The starting design is a 72-residue minibinder that lies edge to edge with a β-strand of its target, an ABC-type transport auxiliary lipoprotein component domain-containing protein from a Deltaproteobacteria bacterium.

Target sequence: MNGRRFFFLFCLVVLATGCARGGTYALYLRYDPVKELSSLQQKLGPTMGLTPFKDNRPEKSLIGVYRPLGGKPYYFTSQPFPLEKAMWEAISQTLSQKGIKVVPRPEWGGDPDSLGNVETDSIMNLEIKQFWSEANASLFTPRILTRVSFVIHLGVKKEGRVFTRKVDLEKEMSFPIWEWDREQMARTVNQVLATVFDEFFSNPY

Starting design: MARKIRFRLRITDDDGNVEEFIATVDDPDPDSQLVADDDEEEDDDDDDATTRTLYLRSNGNTRPVKATRRRR

Folding the sequences together gives this model.
Amino acid sequence: MNGRRFFFLFCLVVLATGCARGGTYALYLRYDPVKELSSLQQKLGPTMGLTPFKDNRPEKSLIGVYRPLGGKPYYFTSQPFPLEKAMWEAISQTLSQKGIKVVPRPEWGGDPDSLGNVETDSIMNLEIKQFWSEANASLFTPRILTRVSFVIHLGVKKEGRVFTRKVDLEKEMSFPIWEWDREQMARTVNQVLATVFDEFFSNPY
Amino acid sequence: MARKIRFRLRITDDDGNVEEFIATVDDPDPDSQLVADDDEEEDDDDDDATTRTLYLRSNGNTRPVKATRRRR
């Protein structure tokens, strides 16, 4: 008799905790360089045209998921939305902080012959091929697997060339289950952005 | 259970040349960040692998880690 009531109450508590979790959350994306990027203006010049970025992912509404052991998944979107806008703003803000005047520009096709018509010292666009961060809780070790893939086109007037780089980063992080929190997703994604763009901007060509 | 980061960065240039950097870091702080150093060290390694120093930066702390660089 009392065991059935305790079992019923236990089940209700488990169900209630499961139902109170999950949802869709926004991640504020930022590019916080860890490198000095001291040669950036020398290589790119003091002004850069930054065109709209393209999101070429097959599914564009989300950038990640956290699957807890029990309950509903937590889904993540970028802030601002959509992702290409978030990345454009993150890159633009950081380039400006590094002393590069960022000039928003219409779409640029990446044609070297068009560089003569570009009023800035350099021009850049970016295609997003992959952007996904997936955190899975585990009885042993929860982990976050983050994959990004970008194609970056950089036109440099003084070189008369367009430099194209595909940058792929896969980062797997393992944590003790008691140290996992939702904010770790944002930190992981922004650390991935810093790694990718520090590498690109330190060696753009 | 120890914290671990596994990292694979792959860069493909205009000519299709690929550089790949692989590192594993045991027991980092949760907010650690890997940073590539501009001053690249080249070890004598007969297996076409070179070492690139990366840094973990967290809460004002920085420590080096080595990453294997491979060329296609």

The binder's even-numbered residues from Lys4 to Asp14 form backbone hydrogen bonds along the target strand from Ser174 to Thr164. Between them, binder Ile5, Phe7, Leu9 and Ile11 rest against target residues including Met173, Lys171, Leu169 and Glu199. A second binder segment, Asp31 to Asp38, passes the target's helical Gln191 and Thr195 and its loop residues Val34 and Lys35. All structures and outcomes described here are computational predictions, not measurements.

## Mutant 1: position 11

Valine in place of Ile11 leaves an equally good binder in the prediction. Both β-branched side chains sit against the target's Glu199, so isoleucine's extra carbon seems dispensable. The starting design remains the best design so far.

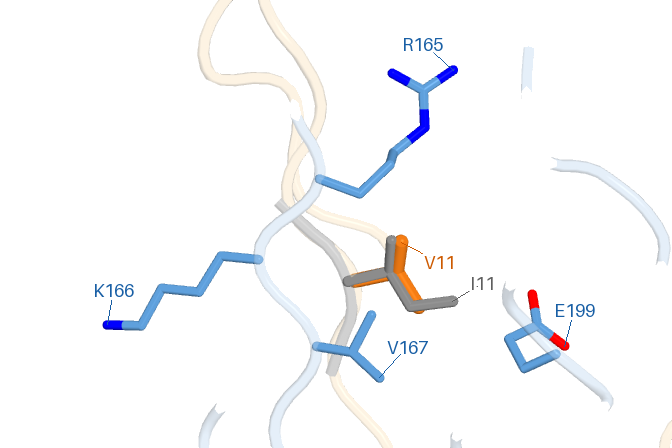
Valine in place of Ile11 near target Val167 and Glu199, with the old side chain gray, the new one orange and target residues blue. Each close-up shows one of several predicted models, with close polar atoms joined by dashes; a bond that most other predictions lack is treated as absent in the text.

## Mutant 2: positions 6 and 32

With phenylalanine in place of Arg6 and alanine in place of Ser32, predicted binding holds steady. The ring adds contact with target Glu170 and Glu172, while both positions keep their backbone hydrogen bonds, to target Glu172 and Gln191 respectively. Such bonds need no particular side chain. Neither edit is kept.

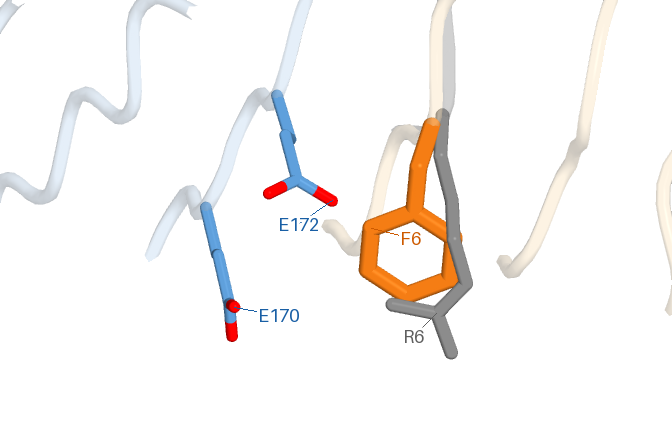
Phenylalanine in place of Arg6, with target Glu170 and Glu172.

## Mutant 3: positions 4 and 10

Under asparagine in place of Lys4 and glutamate in place of Arg10, the modelled interaction is essentially unaffected. Glu10 brings a like charge near target Asp168, and binder Arg8 loses its salt bridge to target Glu170. Both edited positions keep their strand pairing, which may explain the tolerance. The edits are set aside.

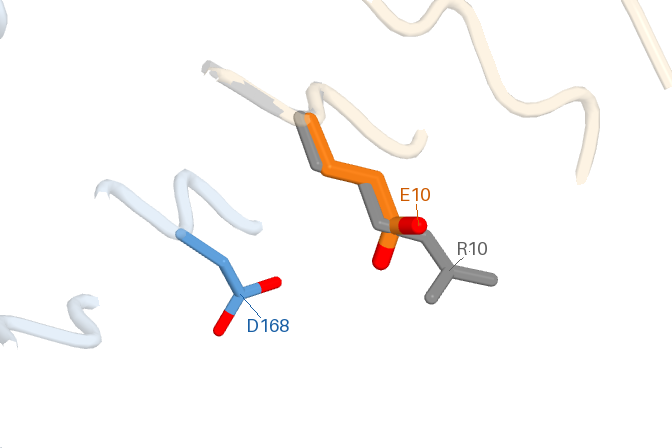
Glutamate in place of Arg10, with target Asp168.

## Mutant 4: positions 10 and 57

Serine in place of Arg10, together with serine in place of Arg57, is predicted to leave binding unchanged. Ser10 still pairs with target Asp168, whereas Ser57 only grazes the target's Val34, which arginine lay against. Neither long side chain appears essential, and the starting design stays.

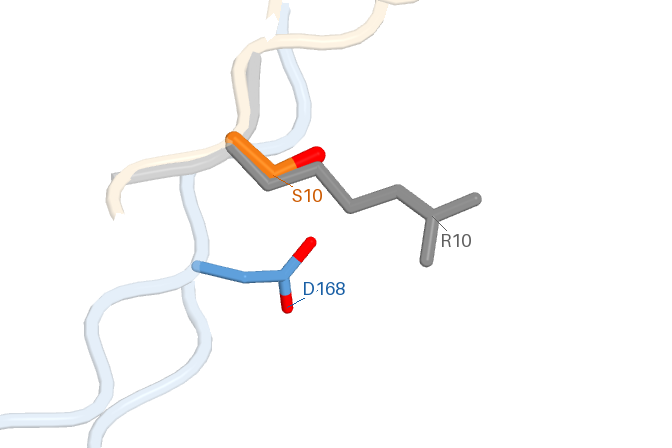
Serine in place of Arg10, with target Asp168.

## Mutant 5: positions 4 and 7

For histidine in place of Lys4 and tryptophan in place of Phe7, computed affinity shows no real departure from the best design so far. His4 retains the backbone bond to target Ser174. The larger ring at 7 still meets target Leu169 but trades Thr195 for Lys171, apparently an even exchange. Neither edit is retained.

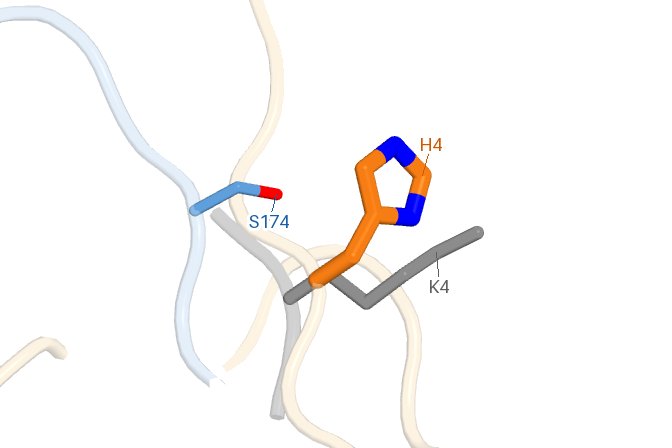
Histidine in place of Lys4, with target Ser174.

## Mutant 6: positions 6 and 11

Glutamate in place of Arg6 and histidine in place of Ile11 leave the binder about as strong in the model. Glu6 keeps its backbone bond to target Glu172 despite their like charges, and His11 contacts target Val167 instead of Glu199. Binder Arg52 loses its salt bridge to Glu199, while binder Leu34 settles against target Thr195. These shifts may offset one another, and the mutant is dropped.

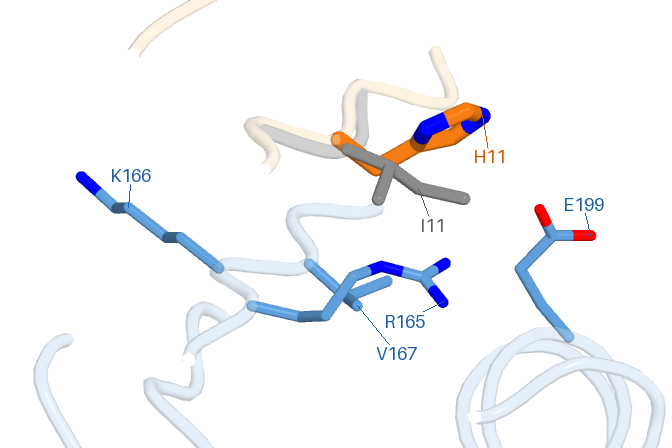
Histidine in place of Ile11, with target Val167 and Glu199.

## Mutant 7: position 4

With arginine in place of Lys4, expected binding holds level. The positive charge is conserved, and the contact is still the backbone bond to target Ser174. The starting design remains in place.

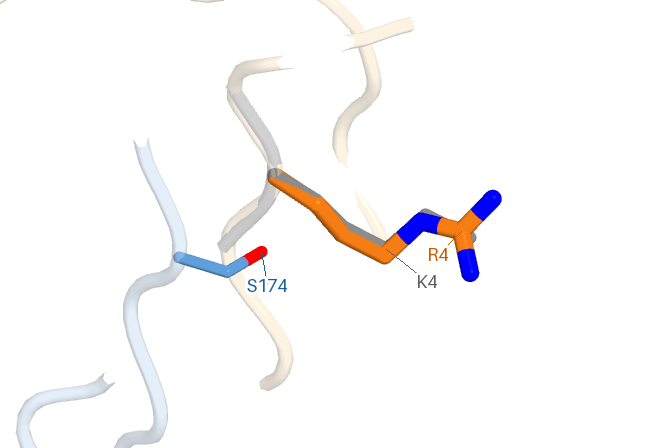
Arginine in place of Lys4, with target Ser174.

## Mutant 8: positions 31 and 52

Under asparagine in place of Asp31 and glutamine in place of Arg52, the predicted interaction is much the same. Asn31 loses the backbone hydrogen bond to target Gln191. Gln52 gives up the salt bridge with target Glu199 but also removes a positive charge near target Lys35, so attraction and repulsion may vanish together. Neither edit goes forward.

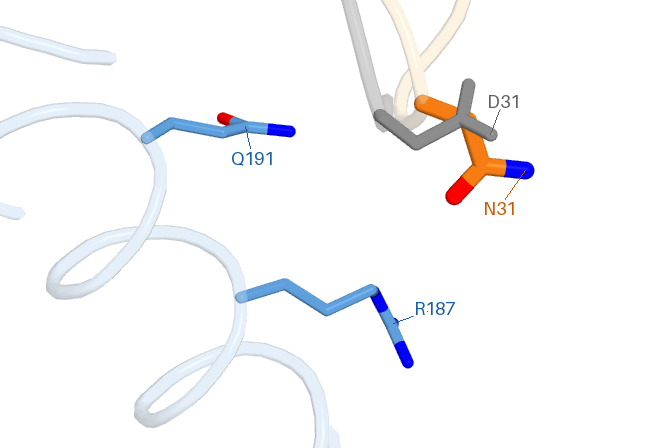
Asparagine in place of Asp31, with target Arg187 and Gln191.

## Mutant 9: position 38

Glutamate in place of Asp38 is predicted to make little difference to binding. The longer acid loses the salt bridge to target Lys35 and finds no lasting partner, suggesting that this loop ion pair contributes little. The edit is not kept.

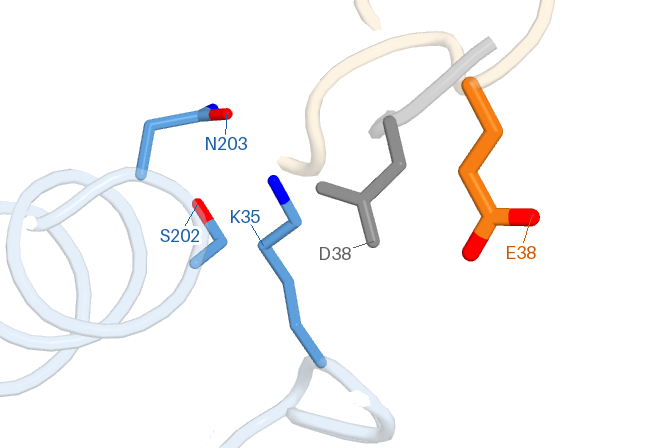
Glutamate in place of Asp38, with target Lys35, Ser202 and Asn203.

## Mutant 10: positions 4 and 10

For arginine in place of Lys4 and glycine in place of Arg10, computed affinity improves over the best design so far. Both positions keep their backbone bonds, to target Ser174 and Asp168. The gains lie elsewhere: binder Ile5 and Pro28 now contact target Phe175, and binder Arg3 rests against target Glu179.

Arg4 alone made no difference, which points to glycine or the combination. Glycine's flexibility may let the strand settle in a way that glutamate and serine do not, but it is never tried alone. Both edits are carried forward.

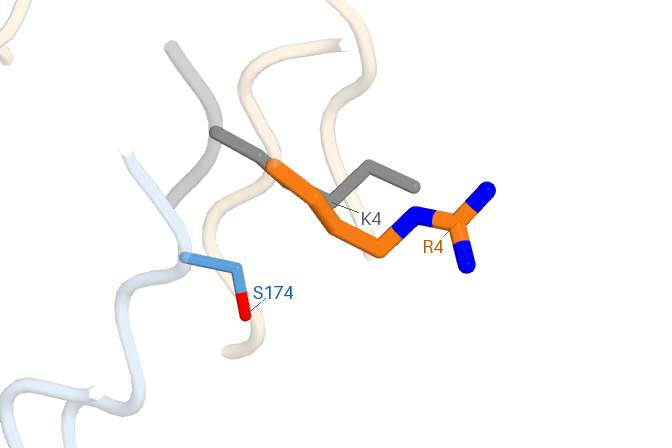
Arginine in place of Lys4, with target Ser174.

## Mutant 11: positions 7 and 34

Tyrosine in place of Phe7 and valine in place of Leu34 leave a far weaker binder in the prediction. Tyr7 still lies against target Lys171. The shorter Val34 keeps its backbone bond to target Thr195 but loses leucine's packing there, and the new contacts with target Phe175 and Glu179 disappear. The blame cannot be divided between the edits, and both are discarded.

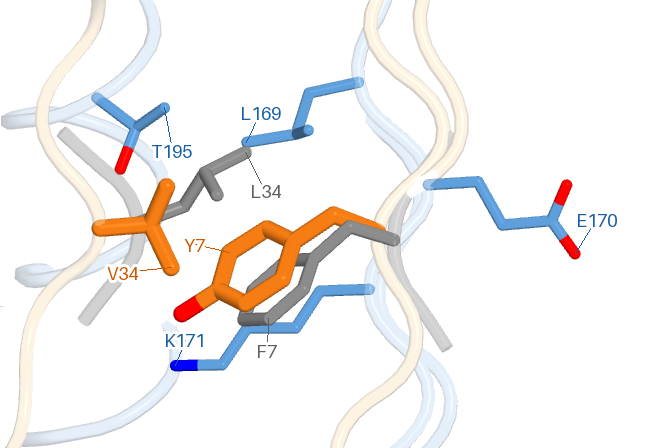
Tyrosine in place of Phe7 and valine in place of Leu34, with target Leu169, Lys171 and Thr195.

## Mutant 12: position 33

With asparagine in place of Gln33, predicted binding deteriorates. The shorter amide still meets target Gln191 and also touches target Val34, yet binder Ile5 and Pro28 leave target Phe175. Shortening this strand residue may shift how the whole binder sits. Gln33 stays.

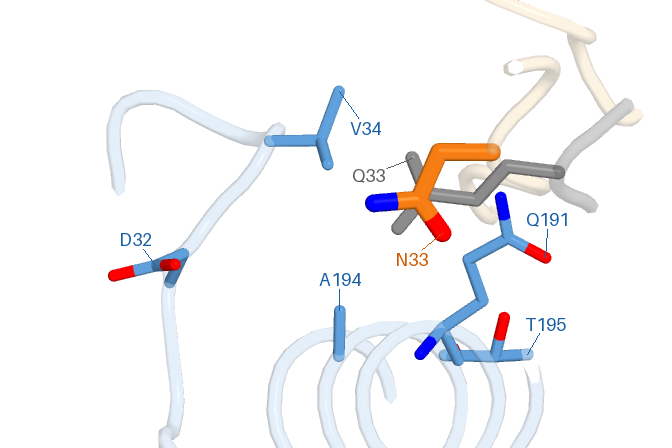
Asparagine in place of Gln33, with target Val34, Gln191 and Thr195.

## Mutant 13: positions 9 and 13

Under tyrosine in place of Leu9 and glutamine in place of Asp13, the modelled interaction is strongly disfavoured. Tyr9 adds target Val167 to leucine's partners, Leu169 and Glu199, but binder Ile11 loses Glu199 and binder Ile5 loses target Phe175. Position 13 makes only glancing contact either way. Crowding by the ring is plausible, though the edits are not separated. Both are rejected.

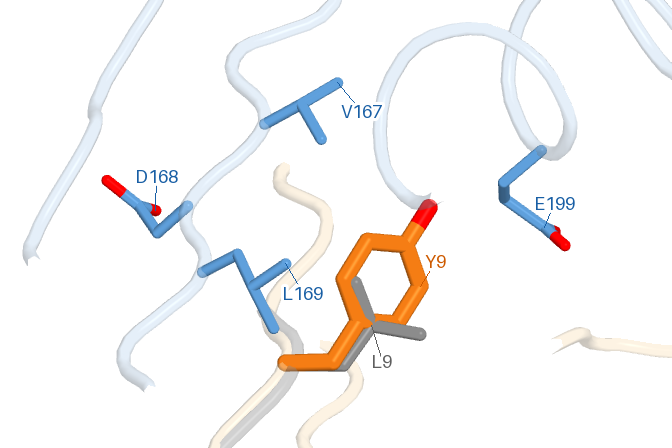
Tyrosine in place of Leu9, with target Val167, Leu169 and Glu199.

## Mutant 14: position 7

Glutamate in place of Phe7 is predicted to leave binding about unchanged. The acid lies against target Lys171, as the ring did, and adds a salt bridge to it. This may offset the loss of binder Ile5's contacts with target Lys171 and Phe175. Evidently, losing those contacts is not always costly. Phe7 is retained.

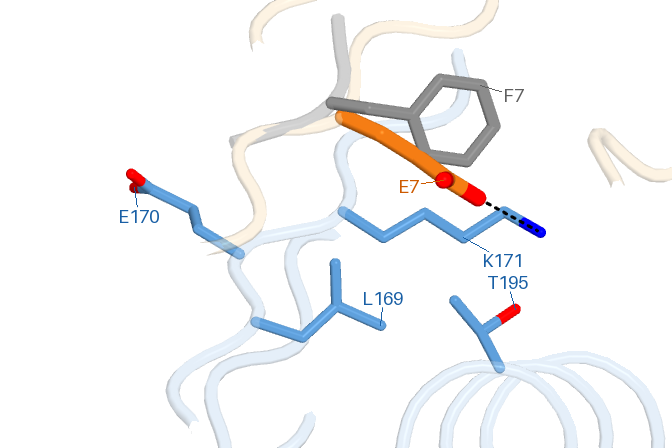
Glutamate in place of Phe7, with target Leu169, Lys171 and Thr195.

## Mutant 15: position 11

For arginine in place of Ile11, computed affinity stays level with the best design so far. Arginine preserves the packing against target Glu199 and pairs with its charge. Binder Asp14 gains a salt bridge to target Arg165 but loses its backbone pairing with Thr164, so the changes may cancel. Ile11 stays.

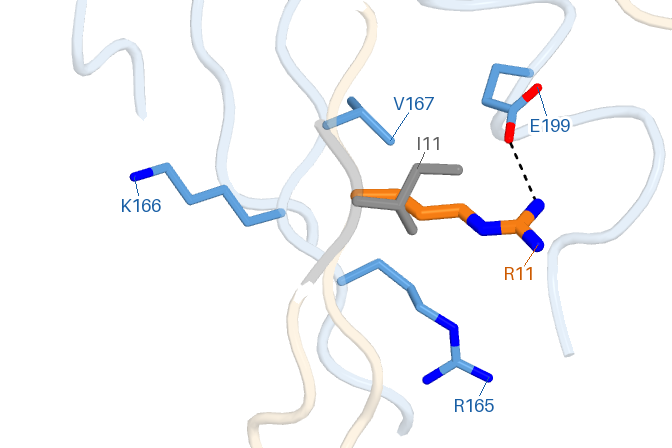
Arginine in place of Ile11, with target Arg165 and Glu199.

## Mutant 16: position 32

Tyrosine in place of Ser32 leaves a weaker binder in the model. In the best design so far, serine bonds to target Lys171 through its backbone. Tyrosine also hydrogen-bonds to Lys171 and lies against target Gln191, but binder Ile5 and Pro28 lose target Phe175. Since alanine appeared tolerated earlier, bulk may be what unsettles this loop. The edit is dropped.

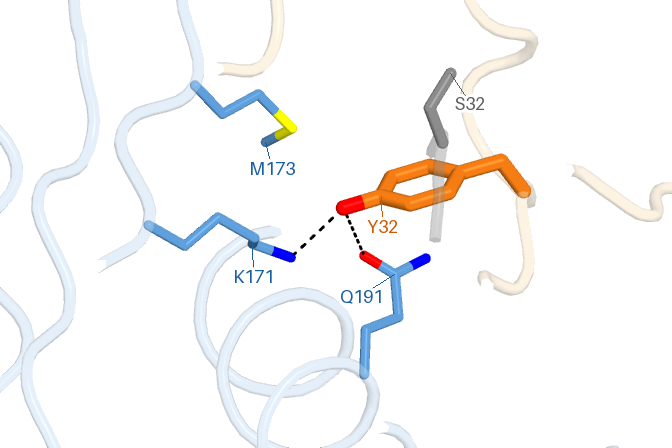
Tyrosine in place of Ser32, with target Lys171, Met173 and Gln191.

## Mutant 17: positions 6 and 33

With lysine in place of Arg6 and glutamate in place of Gln33, expected binding declines. Lys6 keeps the backbone bond to target Glu172. Glu33, like Asn33, touches target Val34 as well as Gln191, while binder Arg3 and Ile5 lose target Phe175. Earlier tolerance at position 6 casts suspicion on Glu33, without proving it responsible. Neither edit is kept.

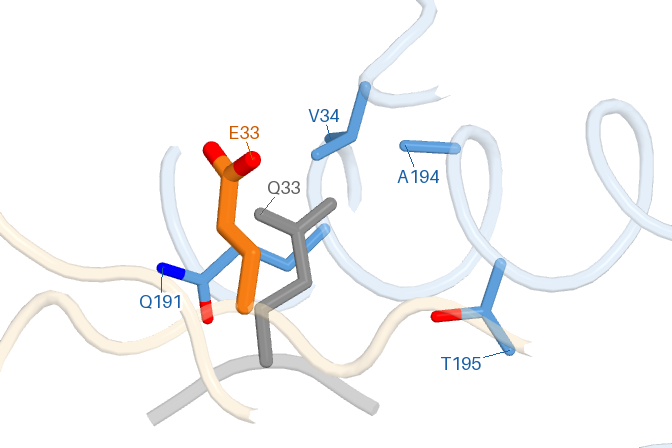
Glutamate in place of Gln33, with target Val34, Gln191 and Thr195.

## Mutant 18: position 1

Under histidine in place of Met1, the predicted interaction is favoured. Methionine only brushed target Pro176, and histidine has no persistent partner, so local contacts do not explain the gain. Elsewhere, binder Pro30 makes a backbone hydrogen bond to target Lys171, and binder Asp31 gains a hydrogen bond to target Gln184 and a salt bridge to Arg187. The effect is presumably indirect, and the edit is kept.

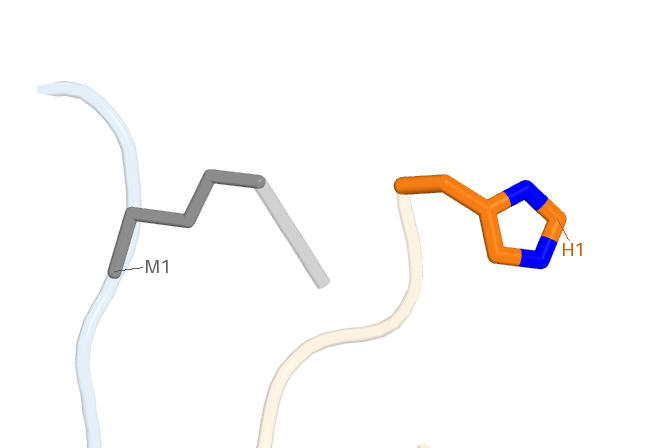
Histidine in place of Met1, with the old binder laid onto the new pose and no target residue close enough to draw.

## What the target asks of a binder

The best design overall carries His1, Arg4 and Gly10. It is predicted to bind far better than the starting design, with a confidently modelled interface.

Final design: HARRIRFRLGITDDDGNVEEFIATVDDPDPDSQLVADDDEEEDDDDDDATTRTLYLRSNGNTRPVKATRRRR

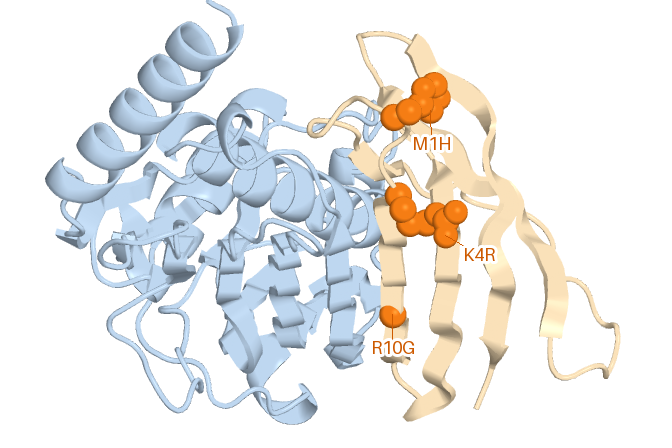
The final complex, with the target pale blue, the binder pale orange and side chains that differ from the start as orange spheres.

The predictions favour a binder strand paired with target Thr164 to Glu172, through the backbones of binder positions 6, 8, 10, 12 and 14. Side chains at 4, 6 and 10 can vary widely, with glycine at 10 and arginine at 4 the preferred combination. Between the paired positions, the best model places aliphatic Ile5 against target Lys171 and Met173, and Leu9 against Leu169. Position 7 accepts phenylalanine or glutamate beside target Lys171, and position 11 accepts a branched aliphatic residue or arginine beside Glu199.

Around the target's helix, the favoured binder has an acid at 31 facing Arg187, a small residue at 32, glutamine at 33 against Gln191 and leucine at 34 against Thr195. Its Arg3 and Pro30 cover target Phe175, with Arg3 also pairing with Glu179.

The predictions argue against tyrosine at 32, asparagine at 33, and the pairs Tyr7 with Val34, Tyr9 with Gln13, and Lys6 with Glu33. Each of these loosens contact with target Phe175, and an added ring contact or salt bridge is no guarantee of a predicted gain.